# Reshaping a minibinder against RecX, one mutation at a time

The surface this binder covered on the regulatory protein RecX from Magnetococcus was mostly helical. Leucine, tyrosine and methionine side chains formed a nonpolar patch beside an exposed glycine, with arginines and glutamates around it. The binder was a 66-residue miniprotein that met this surface with two helices and its loops.

Target sequence: MTEIELYEQALRWLGRREYGEMELRNRLRTLPEVSLELVNKVVERLLAMDYLSDVRFAEALVRDRTRRGQGSLRIRHELQQKGVPALIIESSLAELAPNDTAQENAHRALVKRFGPTPPEDLKARKKRHDFLTRRGFDGQTIRMVLEALG

Starting binder sequence: RRRFPRGRFEGMNPKEQEEAEARLERIFDFLLKIKMRRLRERKGSDDISDEDLAALKAEVDRMFDQ

Co-folded model of the target and the binder:
């Protein structure tokens, strides 16, 4: 792969969505006959041109995962796995998934999965608790949402 | 001229969306410039026919059409 071919491929991907720096480095490394030095060169230039940004990537991912009904614990874990710096992760979650929004999202996820009817007994309440836990909502959010139901 | 899928900017306020659209326009323009350079190198000539240019623009436009 030549430098110009690598640029073309990276811009193709960036044109479709935002990427994290580590995510893009890793994906470029999967291309045939690509050196680490060439990946570094291309990535550093894309960062300098502001075509690549961890901040924009984190914000886009938080917006998308929140819309899909995921809680902050799961979103944080995914951003960590993508190599986004901790400061960027926490600021993006604080801005785009604050506690009041998290409670509304958890309630919406419950209604979508179980309907609007409150749980009839402790076993049904536990099912809802476990569901929200798997979606990555924190314990305080889950407690507040389940308490509000009933 | 260029149209981006609305889901690409979901959750953005109008100012954020405008900035994101402008950045994607610059990405499109840079990608087109790269494709033109590669075509000139393959042909060994600085000339790009109107037909070739139209094909390259259509190719890049399809990338953003989700």
């Amino acid at each position: 792969m030549t430098e110009i071919e690598l640029y073309e491929q990276a811009l193709r991907w960036l044109g479709r969505r935002e990427y994290g720096e580590m995510e893009l480095r890793n994906r470029l490394r999967t291309l045939p006959e690509v050196s680490l030095e060439l990946v570094n060169k291309v990535v550093e230039r894309l960062l300098a041109m502001d075509y690549l940004s961890d901040v924009r990537f984190a914000e886009a991912l938080v917006r998308d995962r929140t819309r899909r009904g995921q809680g902050s614990l799961r979103i944080r874990h995914e951003l960590q796995q993508k190599g986004v710096p901790a400061l960027i992760i926490e600021s993006s979650l604080a801005e785009l998934a604050p506690n009041d929004t998290a409670q509304e999202n958890a309630h919406r996820a419950l209604v979508k999965r179980f309907g609007p009817t409150p749980p009839e007994d402790l076993k049904a309440r536990k099912k809802r608790h476990d569901f929200l836990t798997r979606r990555g909502f924190d314990g305080q959010t889950i407690r507040m949402v389940l308490e509000a139901l009933g | 001229r260029r149209r981006f899928p609305r889901g690409r900017f979901e959750g953005m306020n109008p100012k954020e969306q405008e900035e994101a659209e402008a950045r994607l326009e610059r990405i499109f323009d840079f990608l087109l410039k790269i494709k033109m350079r590669r075509l000139r190198e393959r042909k060994g000539s600085d000339d790009i026919s109107d037909e070739d240019l139209a094909a390259l623009k259509a190719e890049v436009d399809r990338m953003f059409d989700q």

The binder's first helix ran across target residues I4, E8, L11, G15 and Y51. Its second helix reached target R12 and G15, and its N-terminal loop met target L14, R17 and R67. All structures and binding effects here were computed, not measured, and experiments might show something different.

Each round made one mutation in the best design so far, called the incumbent, and compared the two.

## Round 1: M63→A

Binder M63, in the second helix, rested against target R12. The way I see it, M63→A was a predicted gain for binding, and the variant became the incumbent. The alanine only grazed target R12 and R16, so new contacts did not explain the gain. Perhaps the long methionine had crowded this spot.

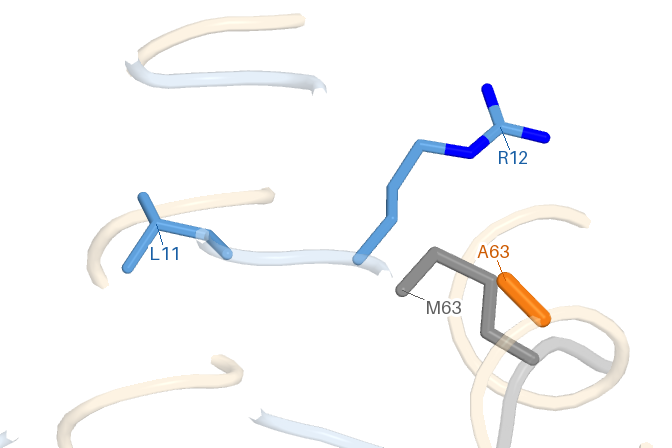
M63→A near target L11 and R12, with the old side chain in gray, the new one in orange and target residues in blue. These views use one predicted model apiece and draw its polar contacts as dashes; a bond that most other predictions lack is treated as absent in the text.

## Round 2: L31→I

Binder L31, in the first helix, nestled among target E8, L11 and R12. With L31→I, the binder was predicted to hold the target far more loosely, and the incumbent stayed. No reliable bound arrangement emerged. Isoleucine has the same volume as leucine but branches closer to the backbone, which suggests that shape mattered here.

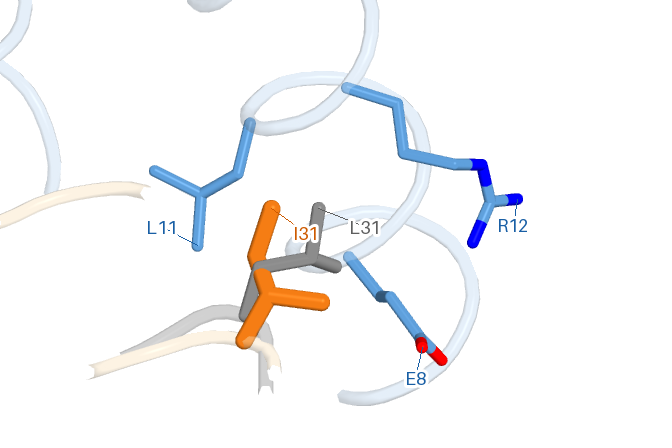
L31→I beside target E8, L11 and R12.

## Round 3: F64→T

Binder F64, in the second helix, lay over target G15. My reading of the prediction is that F64→T greatly weakened binding, and it was dropped. The variant could not be placed on the target with confidence. Glycine leaves an open patch on a helix, and threonine was probably too small and polar to cover it as the ring had.

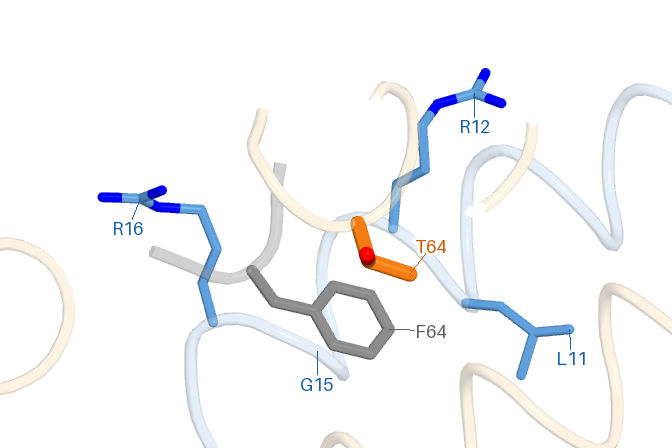
F64→T with target L11, R12, G15 and R16.

## Round 4: G11→V

Binder G11, in the N-terminal loop, made only glancing contact with target R63. As I see it, G11→V was a large predicted loss for binding, so glycine remained. The binding geometry became uncertain. Glycine permits backbone angles that valine resists, so the mutation may have distorted the loop, or there may simply have been no room for a side chain.

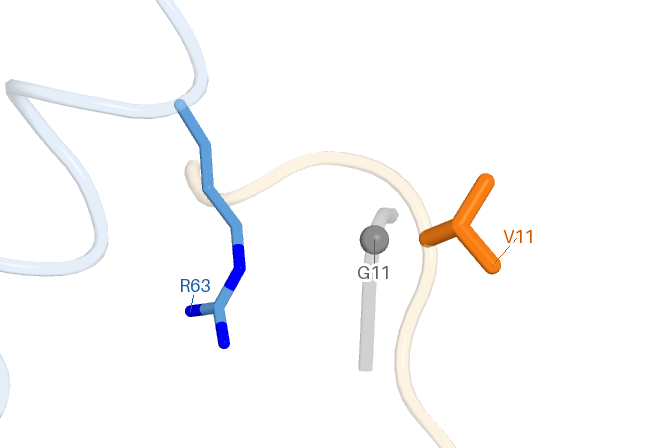
G11→V near target R63, with the variant laid onto the earlier design's pose.

## Round 5: L24→A

In the incumbent, L24 of the first helix brushed target L14 and G15. On this binder, L24→A meant much looser predicted binding and was not kept. There was no dependable complex to inspect. Despite its light contact, the leucine may have filled space between the partners or supported the binder's own fold.

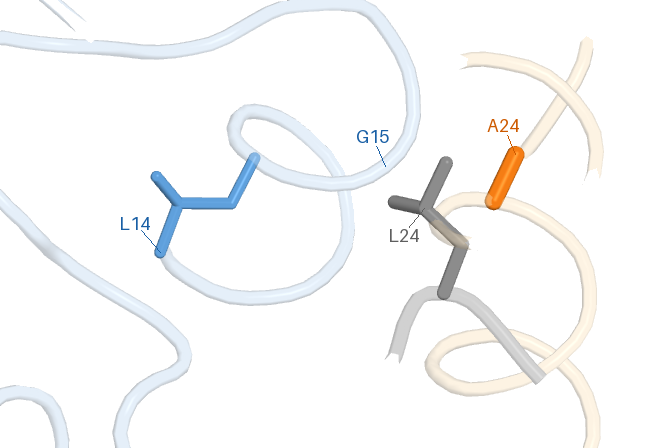
L24→A next to target L14 and G15.

## Round 6: F64→Y

This mutation added a hydroxyl to the binder ring that covered target G15. My guess from the modelling is that F64→Y weakened binding severely, and the incumbent stood. No convincing bound position was found. The hydroxyl makes the side chain longer and needs a hydrogen-bond partner, and either could have been costly in a snug site.

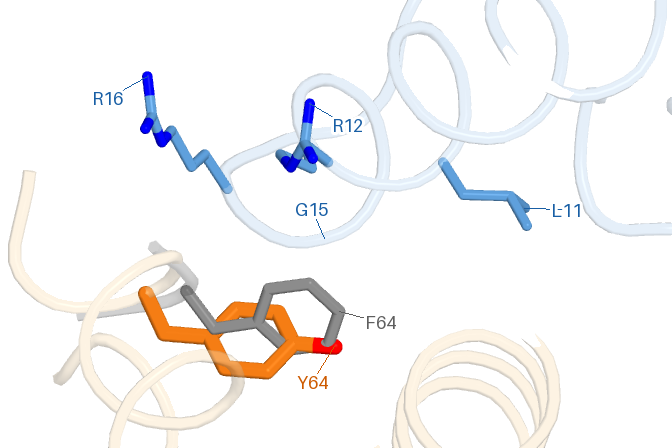
F64→Y among target L11, R12, G15 and R16.

## Round 7: R26→Y

Binder R26, in the first helix, leaned on target Y51. To my eye, R26→Y was a predicted loss for binding, and arginine was retained.

The tyrosine hydrogen-bonded to target Y7 and lay against M49 and Y51, while binder R23 and I27 gained contacts with target Y51 and L14, respectively. However, binder F30 lost target M49, binder L31 lost target L11, and binder K35 no longer pressed against target E8. Binder E16 also came near the like-charged target E59. An attractive local fit seems to have been paid for elsewhere along the helix.

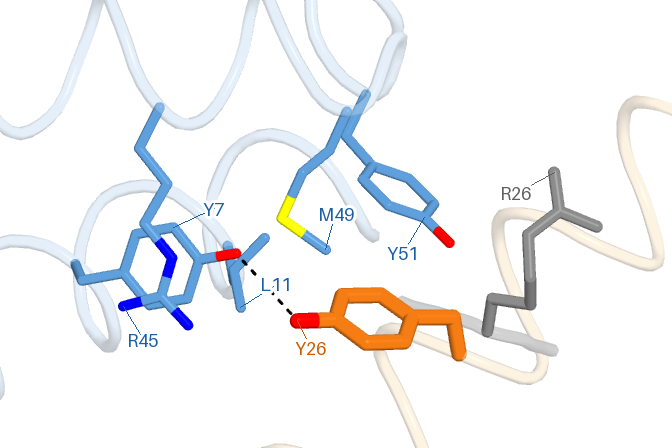
R26→Y with target Y7, L11, R45, M49 and Y51.

## Round 8: E10→K

Binder E10, in the N-terminal loop, lay against target R67 and formed a salt bridge with it. With E10→K, the binder was predicted to bind about as well as the incumbent, which stayed. Lysine kept the contact but put two positive charges close together. The salt bridge was probably worth little, as is common when water can surround both partners.

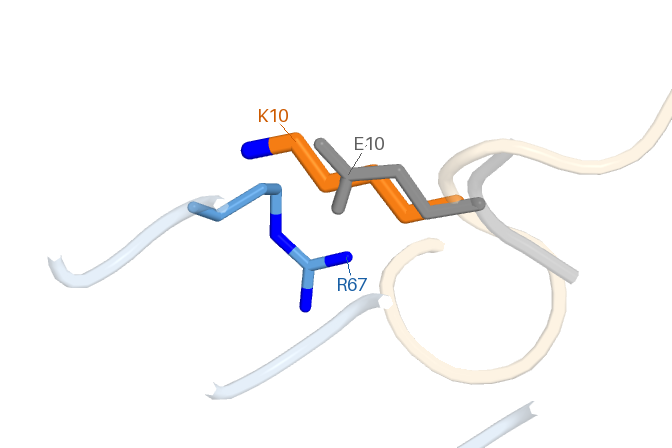
E10→K beside target R67.

## Round 9: L31→F

An aromatic ring replaced the binder leucine that sat among target E8, L11 and R12. Going by the prediction, my guess is that L31→F weakened binding greatly, and leucine stayed. The variant had no trustworthy placement on the target. Since both a larger side chain and a differently branched one fared badly, being nonpolar was apparently not enough here.

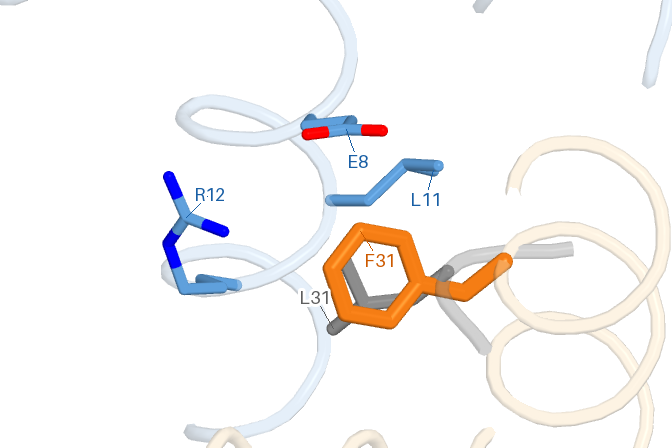
L31→F near target E8, L11 and R12.

## Round 10: F64→L

Leucine took the place of the binder phenylalanine lying over target G15. The way I see it, F64→L was a loss for computed binding, and it was not carried forward.

Leucine still covered target G15, but binder F30, K35 and R37 lost their close contacts with target M49, E8 and I4, respectively, and binder E16 approached target E59. Its compact nonpolar bulk may have partly stood in for the ring while seating the binder differently.

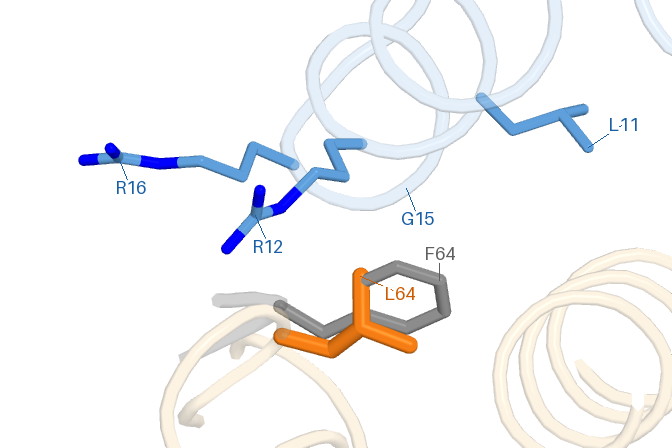
F64→L alongside target L11, R12, G15 and R16.

## Round 11: R8→I

In the incumbent, loop residue R8 hydrogen-bonded to the backbone of target L14 and G15, lay along target R16 and R17, and formed a salt bridge with target E18. As for R8→I, the variant was expected to bind far more loosely and was discarded. Its position on the target was unresolved. Arginine had probably capped the exposed carbonyls at the end of the target helix, which an isoleucine side chain cannot do.

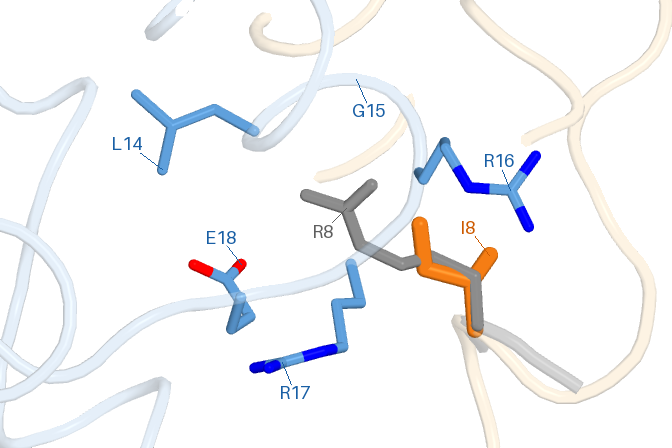
R8→I near target L14, G15, R16, R17 and E18, with the variant laid onto the earlier design's pose.

## Round 12: R8→M

Here methionine replaced the binder arginine that reached the target's helix end and E18. My reading is that R8→M sharply weakened predicted binding, leaving the incumbent in place. Again no reliable complex emerged. Methionine is long and flexible but has no charge or side-chain hydrogen-bond donor, pointing to arginine's polar tip as the likely requirement.

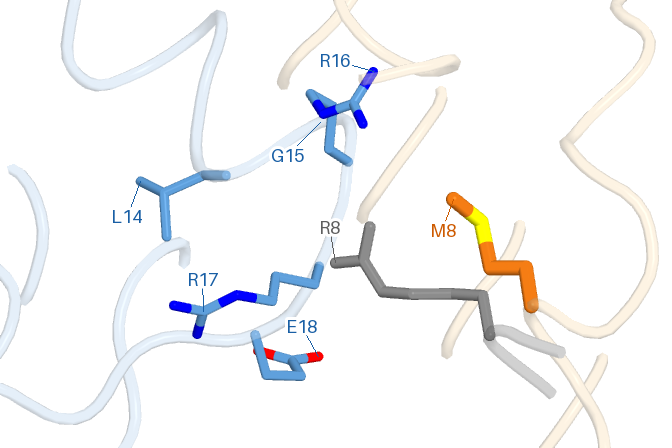
R8→M overlaid on the earlier design's pose, with target L14, G15, R16, R17 and E18.

## Round 13: F64→M

This mutation swapped the binder ring over target G15 for a flexible nonpolar chain. As I see it, F64→M was a large predicted loss for binding, and phenylalanine remained. The bound geometry was too uncertain to read. Taken with threonine, tyrosine and leucine, this suggested a site suited to a flat ring without a polar tip, with leucine the least damaging substitute.

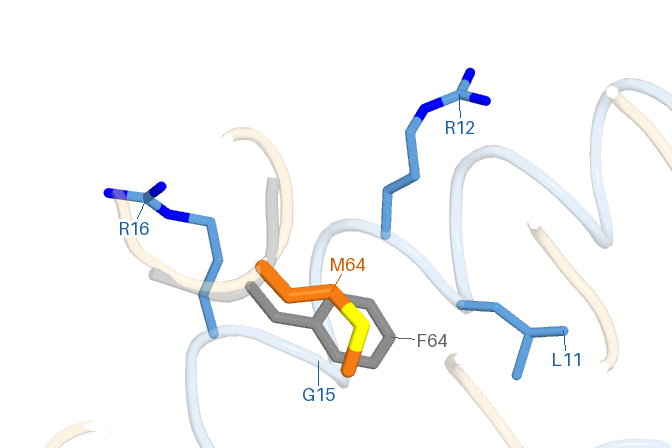
F64→M near target L11, R12, G15 and R16.

## Round 14: D65→S

Binder D65, at the end of the second helix, only skimmed target R16. With D65→S, the binder was predicted to hold the target more tightly, and it became the incumbent, carrying M63→A as well. Serine made no consistent contact with the target, so the contacts did not explain the improvement. An effect on the binder's own helix end was one possibility.

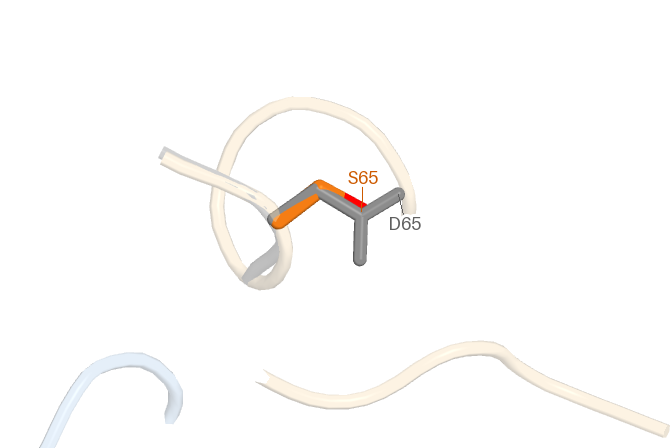
D65→S, with no target residue close enough to be drawn.

## Round 15: F30→D

In the incumbent, F30 of the first helix rested on target L11 and M49. My guess from the modelling is that F30→D strengthened binding, and it joined M63→A + D65→S in the new incumbent.

Aspartate lay against target Y51 and hydrogen-bonded to it. Binder R23 also gained contact with target Y51, and binder I34 with target E8. In exchange, binder K35 and R37 lost close contact with target E8 and I4, binder R38 lost its salt bridge to target E5, and binder E16 neared target E59. The new hydrogen bond may have seated the helix well enough to outweigh those costs.

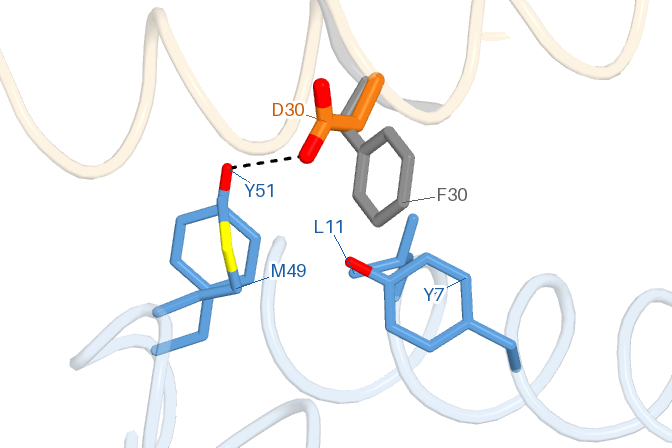
F30→D with target Y7, L11, M49 and Y51.

## Round 16: Q66→W

Q66, the binder's C-terminal residue, hydrogen-bonded through its backbone to target R16. To my eye, Q66→W was a large predicted loss for binding, and glutamine stayed. Tryptophan made only faint contact with target R16, and the hydrogen bond was gone. Binder E16 moved away from the like-charged target E59, evidently without making up the difference. The new side chain probably repositioned the binder's terminal backbone.

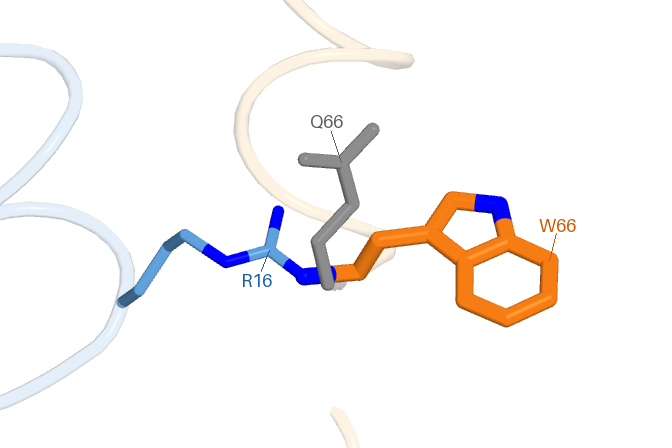
Q66→W beside target R16.

## Round 17: E10→I

This mutation removed the charge from the binder glutamate paired with target R67. On this binder, E10→I gave about the same predicted binding as the incumbent and was not adopted. Isoleucine still rested against target R67 without a salt bridge, supporting the idea that the charge pair contributed little.

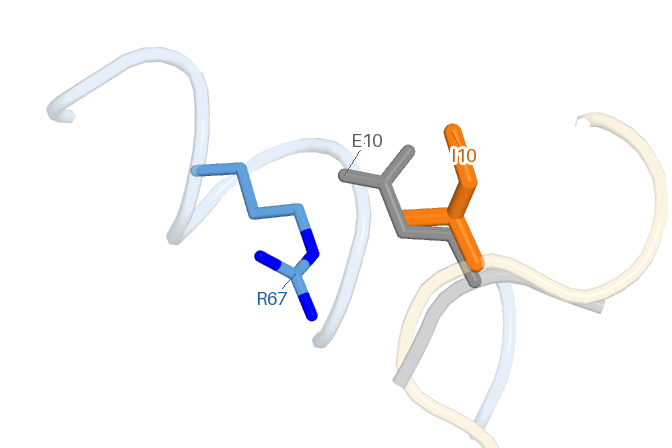
E10→I next to target R67.

## Round 18: Q66→L

Leucine replaced the binder's terminal glutamine, whose backbone bonded to target R16. My reading of the prediction is that Q66→L greatly weakened binding, so the incumbent held.

Leucine had no lasting contact with the target. Far away in sequence, binder R8 lost its hydrogen bond to target L14 and its contact with R17, and binder E10 no longer lay against target R67. Both nonpolar replacements lost the terminal hydrogen bond, suggesting that glutamine helped hold its own backbone in position.

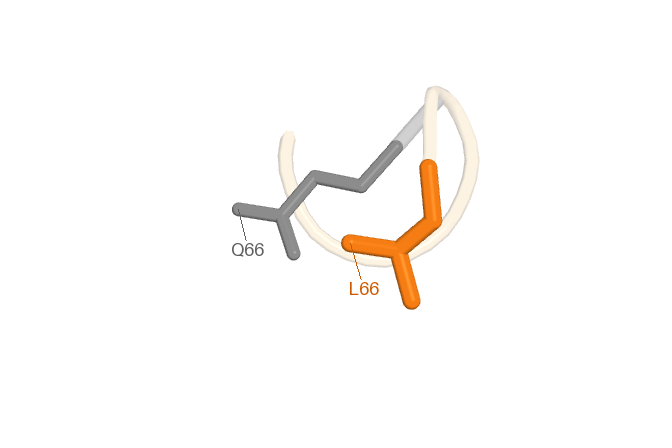
Q66→L with the old binder laid onto the new pose and no target residue close enough to be drawn.

## Round 19: E10→R

Arginine replaced the binder glutamate that formed a salt bridge with target R67. The way I see it, E10→R was a non-event for predicted binding, and the incumbent stayed. The two arginines lay together despite their like charges. With lysine, isoleucine and arginine all tolerated, charge at this position seemed to matter little.

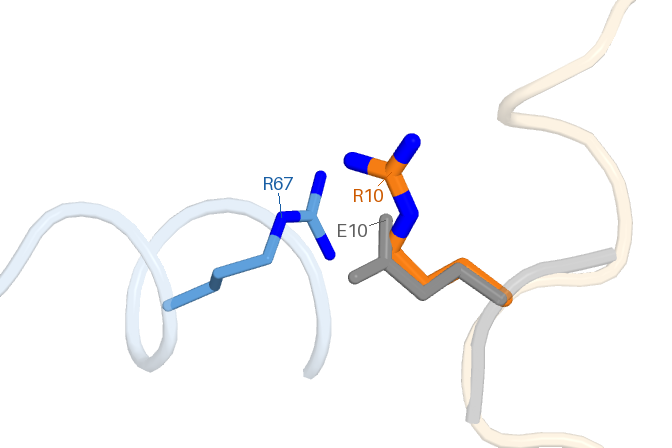
E10→R alongside target R67.

## The best design

The overall best design carried M63→A + D65→S + F30→D. It was predicted to bind far better than the starting design, and its interface was modelled with confidence.

Final binder sequence: RRRFPRGRFEGMNPKEQEEAEARLERIFDDLLKIKMRRLRERKGSDDISDEDLAALKAEVDRAFSQ

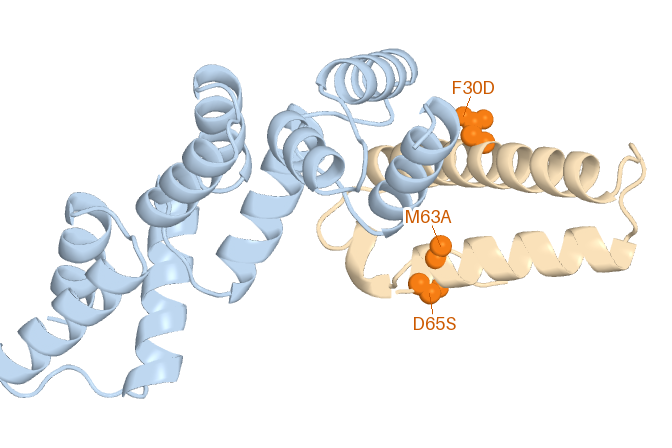
The whole final complex, with the target in pale blue, the binder in pale orange and the side chains that differ from the start as orange spheres.

## What this target wants from a binder

The predictions favored a close fit around the target helix running from E8 to R16. On the binder, that meant arginine at position 8 to hydrogen-bond to the helix end, leucine at 31 among target E8, L11 and R12, and leucine at 24 with phenylalanine at 64 over target G15. Beside target Y51, they preferred arginine to tyrosine at binder position 26, and a hydrogen-bonding aspartate to phenylalanine at 30.

Around that core, they favored small residues at binder positions 63 and 65 (alanine and serine), glycine at 11, and glutamine at 66, whose backbone met target R16. Binder position 10 accepted negative, positive and nonpolar side chains alike.

The changes they disfavored were nonpolar replacements at binder positions 8 and 66, added bulk at 11, trimming at 24, and even conservative swaps at 31 and 64. For those last two positions, predicted binding appeared to call for the particular shapes of leucine and phenylalanine.